# Fitting a minibinder to a bacterial phosphatase domain

A surface that mixes hydrophobic and charged groups poses a chemical problem: a binder gains by covering the nonpolar parts, but pays for every polar group it takes out of water and leaves without a partner. The site considered here is such a surface, on a bacterial phosphotyrosine protein phosphatase I domain-containing protein. The design is a minibinder of 68 residues. All structures and binding effects described here are computed, and none has been measured.

Target sequence: MSKLLFICSRNKWRSLTAETVLNGVDGHEVRSAGTEPQARVRVTEGHIGWADVIFVMEKKHLRRMQEKFPHALSEKRVICLYIPDEYEYMNADLIQLLQAAVIEYMR

Starting binder: QFYRDDYTLKISRSSSLKKLGLYSVEIYDKKKEVSFIYIVDKEQLKEVLKEYGFDPDDYEEYVEELSE

This is the structural model for those sequences.
């Protein structure tokens, strides 16, 4: 069982899709959040402390988290997926990429 | 794995990525102790290598072996 945190900008499409599809699968707990002020759920130090592994969708998301939480991230496994902001919520191609990424880095 | 002063490079491809025509490129930043992992096609792979100071020509044969 692993606690996975998925991060994008606004937590409306990419990271929320990850939470929806992956939470409860294979015993994983999945949460999601965004880096922008207007995000559905803004990322907090609590999210970071909770997670075993953090997946971000772009390099800018990691940089923003490092700027806001420099000490919290120094001990965390962070994986930067290269998934651009081109997918709507629950897009089938996006789901396939997210599932492949989890398989690649968790098994 | 391939090494430079600041970065460790790993290029790999699971069966799932192979079906999608994609590669996994891992850049480990030794100073920041953070991994950057890109899931990219072959052309994007060249761009990532260049961004971190790796010459794509030095890895062309290895990348082709992963495609087999």
């Amino acid at each position: 069982m692993s606690k996975l945190l998925f991060i994008c900008s606004r937590n409306k499409w990419r990271s929320l899709t990850a939470e929806t599809v992956l939470n409860g699968v294979d015993g994983h707990e999945v949460r999601s959040a965004g880096t922008e002020p207007q995000a559905r759920v803004r990322v907090t130090e609590g999210h970071i402390g909770w997670a075993d592994v953090i997946f971000v969708m772009e390099k800018k998301h990691l940089r923003r988290m490092q700027e806001k939480f420099p000490h919290a991230l120094s001990e965390k496994r962070v994986i930067c997926l290269y998934i651009p902001d081109e997918y709507e919520y629950m897009n089938a191609d996006l789901i396939q990429l997210l599932q492949a990424a989890v398989i690649e880095y968790m098994r | 794995q391939f090494y430079r002063d600041d970065y460790t490079l790993k290029i790999s491809r699971s069966s799932s990525l192979k079906k999608l025509g994609l590669y996994s490129v891992e850049i480990y930043d030794k100073k920041k102790e953070v991994s950057f992992i890109y899931i990219v096609d072959k052309e994007q792979l060249k761009e990532v290598l260049k961004e971190y100071g790796f010459d794509p020509d030095d890895y062309e044969e290895y990348v082709e072996e992963l495609s087999e």

Each round mutates the best design so far, called the reference. The starting binder is the first reference, and it has no reliably predicted position on the target.

## The binder's third strand and its surroundings

Round 1 makes Glu33Lys, reversing a charge at the start of the binder's third strand. Without a dependable starting pose, Glu33 has no contacts to describe. The variant scores about level with the reference and is not kept. Lys33 finds no consistent partner on the target.

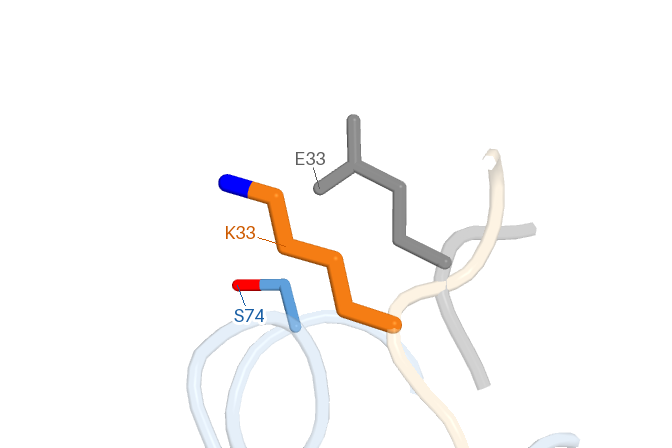
Glu33Lys near target Ser74, with the old side chain in gray, the new one in orange and the target in blue. Only one of the repeated predictions is pictured each time, with dashes for its possible hydrogen bonds; the text follows the consensus of the predictions, so the two can differ.

Round 2 combines Leu17Glu in the binder's first helix, Glu26Arg in its second strand, and Phe36Ala and Ile37Val in its third. The old contacts are again unknown. The set is predicted to impair binding and is dropped. This variant also lacks a reliable pose, so contacts cannot explain the decline, although the loss of hydrophobic bulk may contribute.

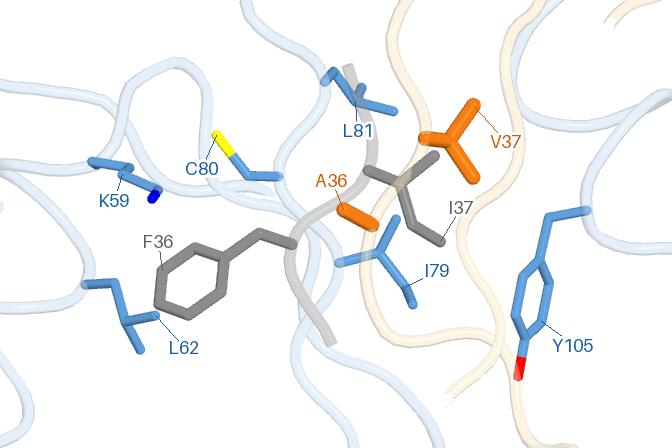
Ile37Val and Phe36Ala, with target Lys59, Leu62, Ile79, Cys80, Leu81 and Tyr105.

Round 3 makes Ser35Thr, adding a methyl group to a third-strand residue with no assignable contacts. The mutation is predicted to improve binding greatly, and the variant becomes the reference. The binder now has a defined position, in which the backbone of Thr35 hydrogen-bonds to the backbone of target Lys76 and Val78, and the residue rests against Arg77. The two proteins thus pair strand to strand. Threonine branches at its beta carbon and favors an extended backbone more than serine does, which probably helps establish this pairing.

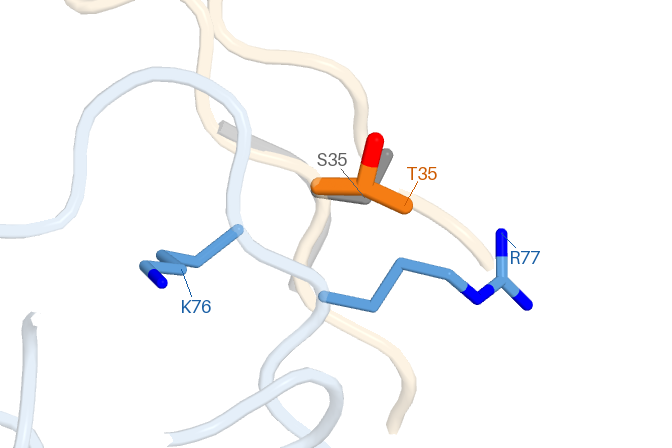
Ser35Thr beside target Lys76 and Arg77, with the old binder laid onto the new pose.

## The first helix and the flanks of the strand pair

Round 4 tests Ser16Arg in the binder's first helix, where serine only grazes target Glu104. Predicted binding is essentially unchanged, so serine stays. Arg16 reaches target Ile103 but forms no salt bridge with Glu104. Placing a positive charge near an acidic residue does not ensure that they pair.

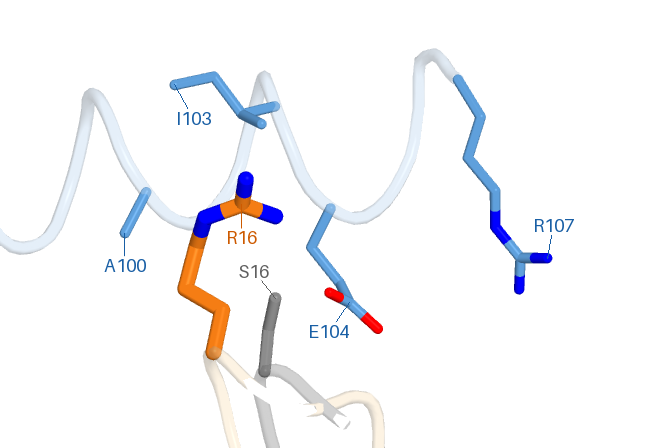
Ser16Arg with target Ala100, Ile103, Glu104 and Arg107.

Round 5 pairs Ser14Thr, in a binder loop, with Glu33Lys. Ser14 hydrogen-bonds to target Glu104, while Glu33 shares a backbone hydrogen bond with target Glu75, which brings their negative charges close. The pair scores above the reference and is carried forward. Thr14 lies against Glu104 without the hydrogen bond, and binder Ser16 now touches target Ala100. Lys33 keeps the backbone bond and leans on Glu75. Relief of charge repulsion is a plausible reason, and might have gone unseen in round 1, before the strands were paired. Neither mutation is tested alone in this background, however, so the credit cannot be assigned.

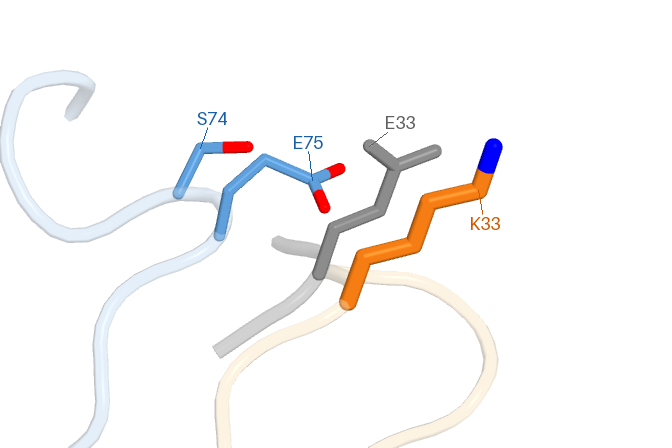
Glu33Lys beside target Ser74 and Glu75.

Round 6 introduces Val34Met and Thr35Ile in the pairing strand. Val34 sits against target Leu73 and Ser74, and Thr35 bonds to the backbone of Lys76 and Val78 while touching Arg77. Together the mutations are predicted to destabilize the complex severely, and both are discarded. The binder can no longer be placed with confidence. Methionine may crowd the target loop, or position 35 may need threonine's hydroxyl or smaller size as well as its branching.

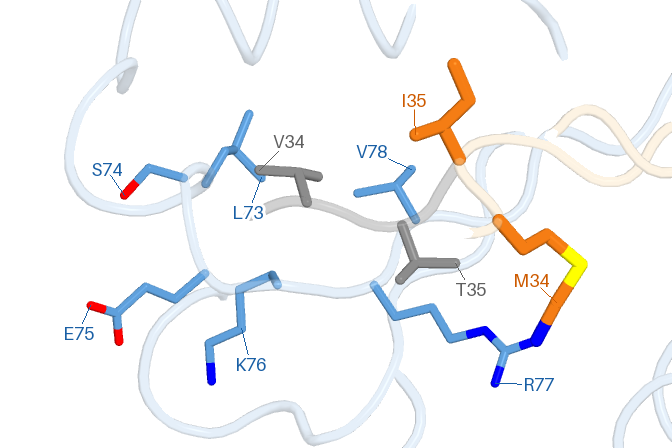
Thr35Ile and Val34Met along the target segment from Leu73 to Val78.

Round 7 returns to the first helix with Ser16Trp, replacing a serine that touches target Ala100. The variant scores about the same as the reference, which stands. Trp16 covers Ala100 and Glu104, and binder Thr14 gains a hydrogen bond to Glu104, but binder Ile39 loses contact with target Ile79. Since neither arginine nor tryptophan makes much difference, position 16 probably lies on a tolerant rim.

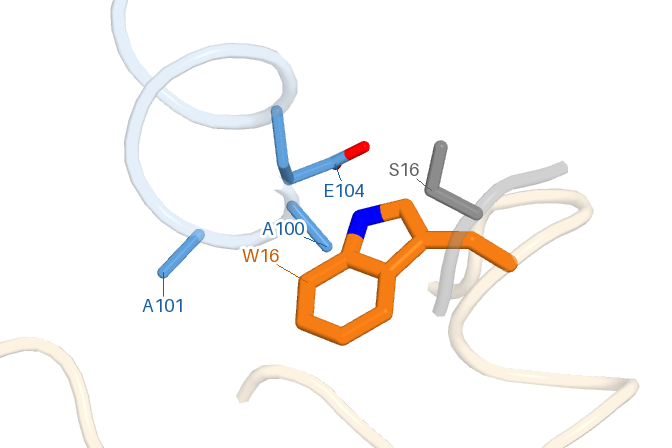
Ser16Trp with target Ala100, Ala101 and Glu104.

Round 8 makes Ser12Arg and Glu26His in the binder's first and second strands, Lys32Met in a loop, and Gln44Met in the second helix. Ser12 and Glu26 have no regular target partners, Lys32 brushes Ser74 and Glu75, and Gln44 rests on Tyr82. The combination is expected to hurt binding and is set aside.

The binder shifts on the target. Arg12 forms a salt bridge with Glu104 and touches Arg107, His26 hydrogen-bonds to Glu104, and Met32 reaches Leu62. Meanwhile Met44 nearly loses Tyr82, binder Thr14 and Ser16 lose their contacts, and the backbone bond between Lys33 and target Glu75 disappears. The new attractions may draw the binder away from a better strand alignment.

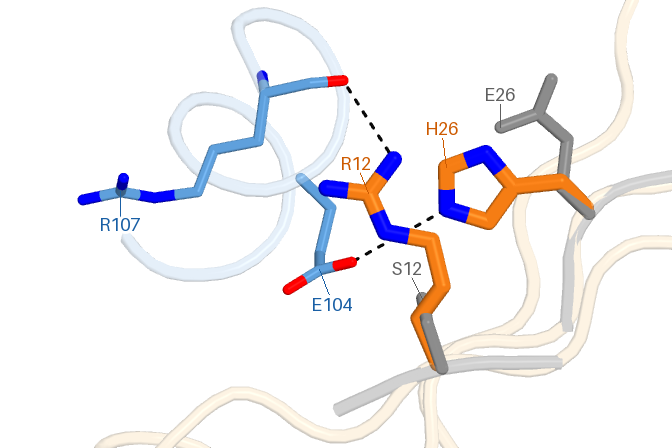
Ser12Arg and Glu26His with target Glu104 and Arg107, the old binder laid onto the new pose.

## Side chains along the strand pair

Round 9 places Ile37Tyr and Val40Tyr in the third strand. Ile37 makes backbone hydrogen bonds with target Val78 and Cys80 and nestles against Ile79 and Tyr105, while Val40 touches Tyr82. The variant scores far below the reference and is dropped. No dependable pose remains. One or both rings may be too bulky to let the strands meet.

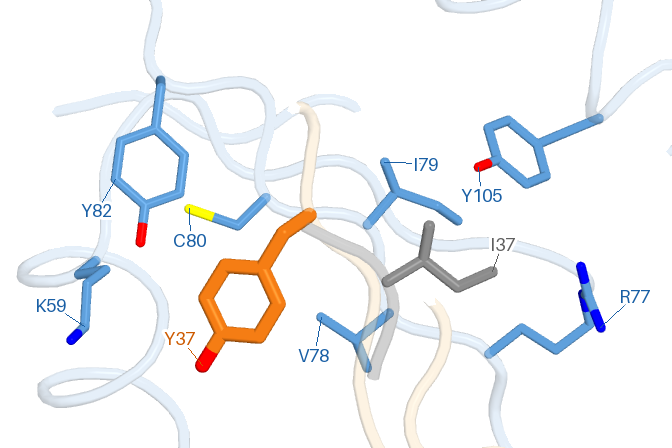
Ile37Tyr laid onto the earlier design's pose, among target residues including Val78, Ile79, Cys80 and Tyr105.

Round 10 makes Ile37Ser alone, replacing the same isoleucine that lies against target Ile79 and Tyr105. This is predicted to impair binding sharply, and isoleucine is retained. Ser37 keeps the backbone bonds and the same neighbors. Elsewhere contacts rearrange: binder Thr14 and Leu17 gain interactions with target Glu104, Ile39 trades target Ile79 for Ala101, and Ser16 and Lys33 lose packing. The likely cost is that serine buries much less nonpolar surface and supports a strand less well, even while touching the same residues.

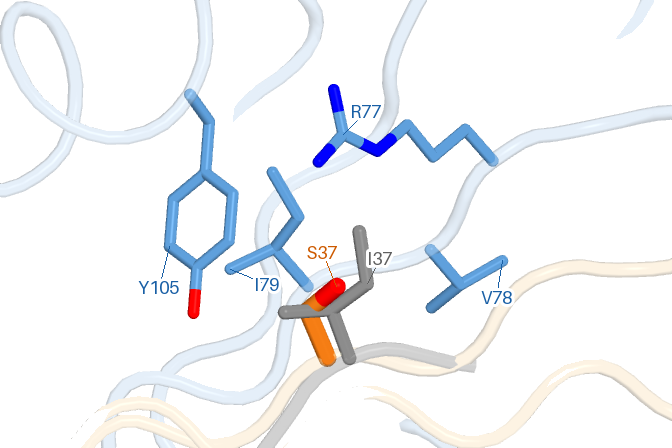
Ile37Ser with target Arg77, Val78, Ile79 and Tyr105.

Round 11 tries Phe36Trp on the strand's other face, where the phenyl ring contacts target Leu62 and Val78. The mutation is expected to hurt binding badly and is not adopted. The prediction no longer settles on a pose, which suggests that tryptophan's wider, fused rings do not fit this space.

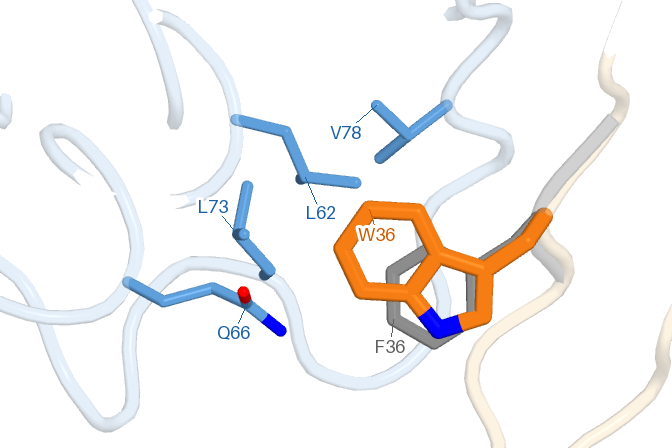
Phe36Trp laid onto the earlier design's pose, with target Leu62, Gln66, Leu73 and Val78.

Round 12 makes Ile39Gln farther along the strand. Ile39 touches target Ile79 and Leu81 and shares a backbone hydrogen bond with Cys80. The mutation is predicted to stabilize the complex and joins the reference. Gln39 gives up Ile79, keeps the Cys80 bond and the Leu81 contact, and adds a hydrogen bond to target Tyr105. Glutamine may suit this spot because its methylene groups can pack while its amide reaches a polar partner.

Other adjustments could also contribute. Binder Thr14 hydrogen-bonds to target Glu104, Leu17 touches that same residue, and Phe36 exchanges target Val78 for Gln66, while Ser16 and Lys33 lose packing contacts.

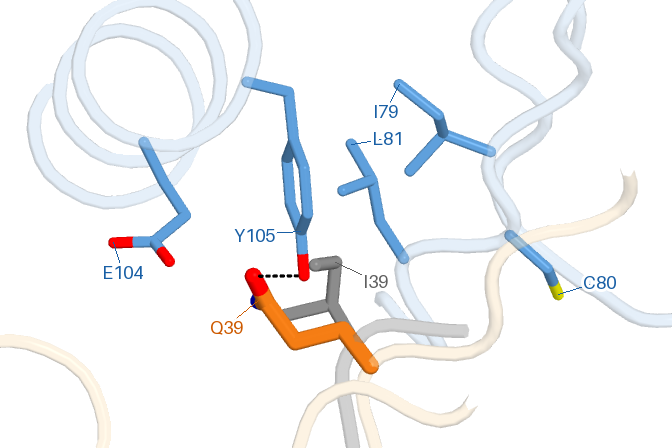
Ile39Gln with target Ile79, Cys80, Leu81, Glu104 and Tyr105.

Round 13 tests Ile37Met, with the isoleucine still seated against target Ile79 and Tyr105. The variant scores below the reference and is not kept. Met37 preserves those contacts and the backbone bonds. Binder Ser16 gains a hydrogen bond to target Glu104, but Gln39 loses its bond to Tyr105. Hydrophobicity alone seems insufficient here, since flexible methionine, like serine, lacks the branched shape that probably steadies the strand.

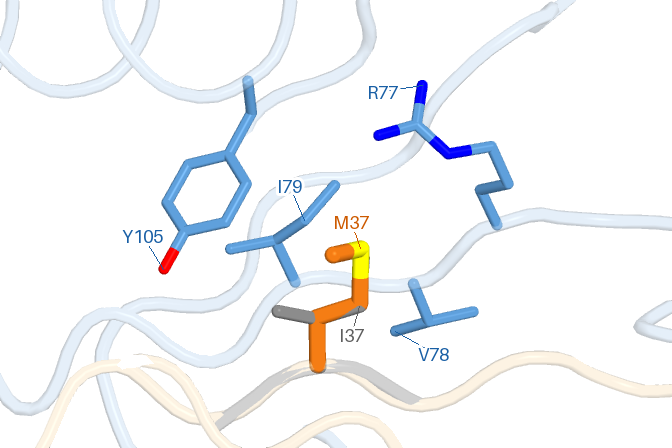
Ile37Met with target Arg77, Val78, Ile79 and Tyr105.

Round 14 makes Phe36Tyr, adding a hydroxyl to the ring that now touches target Leu62 and Gln66. The change is expected to help binding and is carried forward. Tyr36 stays on Leu62, regains Val78 and hydrogen-bonds to Gln66. Tyrosine is longer than phenylalanine without being wider, so it likely fills the same nonpolar space while meeting a polar group at its edge.

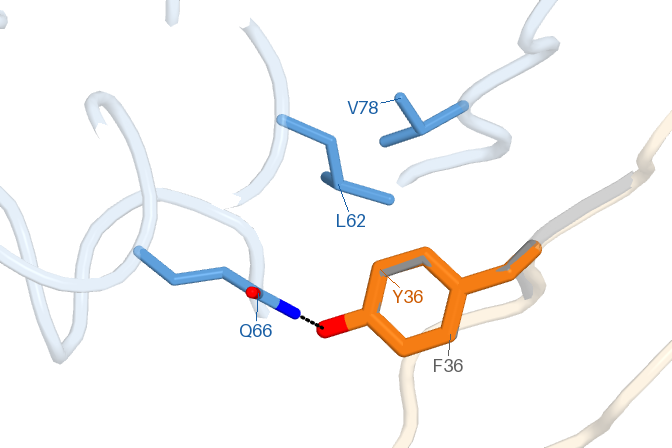
Phe36Tyr with target Leu62, Gln66 and Val78.

Round 15 follows with Tyr36Glu, exchanging the ring that contacts target Leu62, Val78 and Gln66 for an acidic side chain. This is predicted to destabilize the complex greatly, so tyrosine stays. Glu36 still touches Leu62 and bonds to Gln66, and it adds a salt bridge with target Arg63. However, the Val78 contact disappears, binder Tyr38 leaves Leu62, and Gln39 loses its bond to Tyr105, which binder Ser24 now touches. The salt bridge apparently cannot repay the lost aromatic packing and the cost of partly burying a charge.

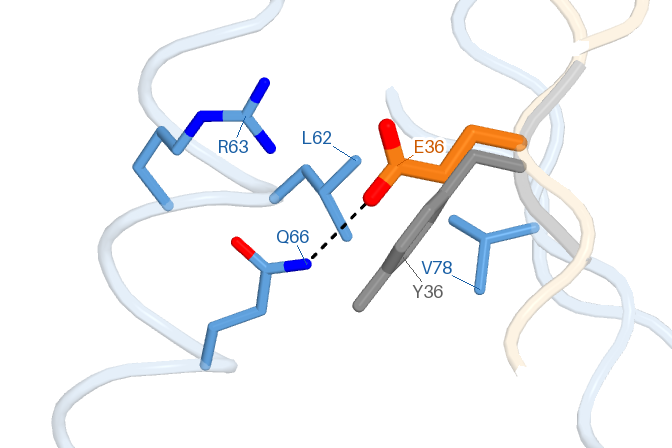
Tyr36Glu with target Leu62, Arg63, Gln66 and Val78.

## The strand's ends and the neighboring helix

Round 16 combines Ser16Arg and Lys19Arg in the first helix with Val34Thr and Val40Ala in the third strand. Ser16 only skims target Glu104, Lys19 has no lasting contact, Val34 touches Leu73, and Val40 touches Tyr82. The set is predicted to improve binding and becomes the reference. Arg16 rests on target Ala100, Arg19 remains without a partner, and Ala40 still reaches Tyr82. Thr34 keeps the Leu73 contact and adds a hydrogen bond to that residue's backbone. This is an appealing explanation, because threonine offers a hydroxyl within a valine-like shape, but no variant isolates it.

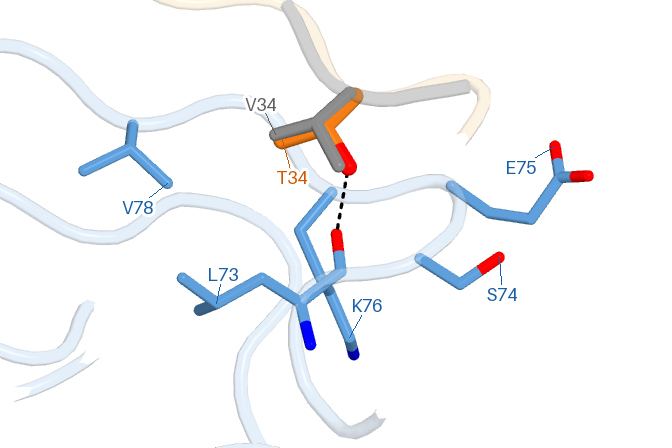
Val34Thr with target Leu73, Ser74, Glu75, Lys76 and Val78.

## The whole interface

The design from round 16 is the best overall. It scores far above the starting binder, and its interface is predicted with confidence. It carries Ser14Thr, Ser16Arg, Lys19Arg, Glu33Lys, Val34Thr, Ser35Thr, Phe36Tyr, Ile39Gln and Val40Ala.

Final binder: QFYRDDYTLKISRTSRLKRLGLYSVEIYDKKKKTTYIYQADKEQLKEVLKEYGFDPDDYEEYVEELSE

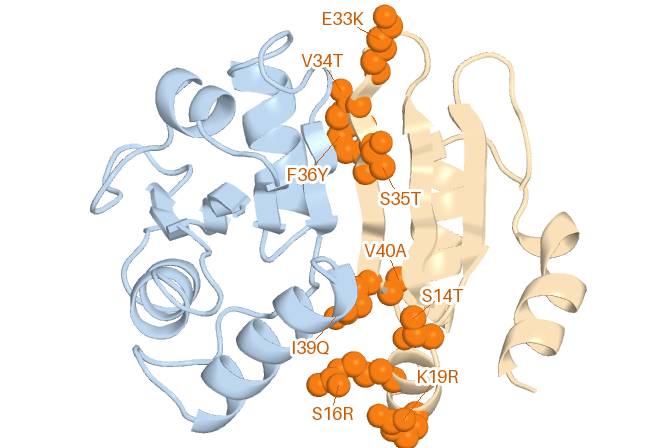
The final complex, with the target in pale blue, the binder in pale orange, and side chains that differ from the start as orange spheres.

The predictions favor a binder whose strand pairs with the target backbone from Glu75 to Cys80, through binder positions 33, 35, 37 and 39. Single mutations support threonine at 35, tyrosine at 36 to span target Leu62, Val78 and Gln66, and branched, hydrophobic isoleucine at 37 against Ile79 and Tyr105. They also support glutamine at 39, although in the final model it only packs against Tyr105 and binder Ser24 supplies the hydrogen bond. Lysine at 33 beside target Glu75 and threonine at 34 beside Leu73 are favored only as parts of combinations.

Around this strand, binder Tyr38 contacts target Lys59, Leu62, Cys80 and Tyr82, and binder Ala40 and Gln44 also meet Tyr82. Binder Thr14 and Leu17 engage target Glu104, and binder Glu51 forms a salt bridge with Lys59.

The predictions disfavor tryptophan or glutamate at 36, serine or methionine at 37, and the bulkier pairs tried at 34 and 35 or at 37 and 40. They favor polar contacts that preserve strand pairing and hydrophobic packing over salt bridges gained at the expense of either.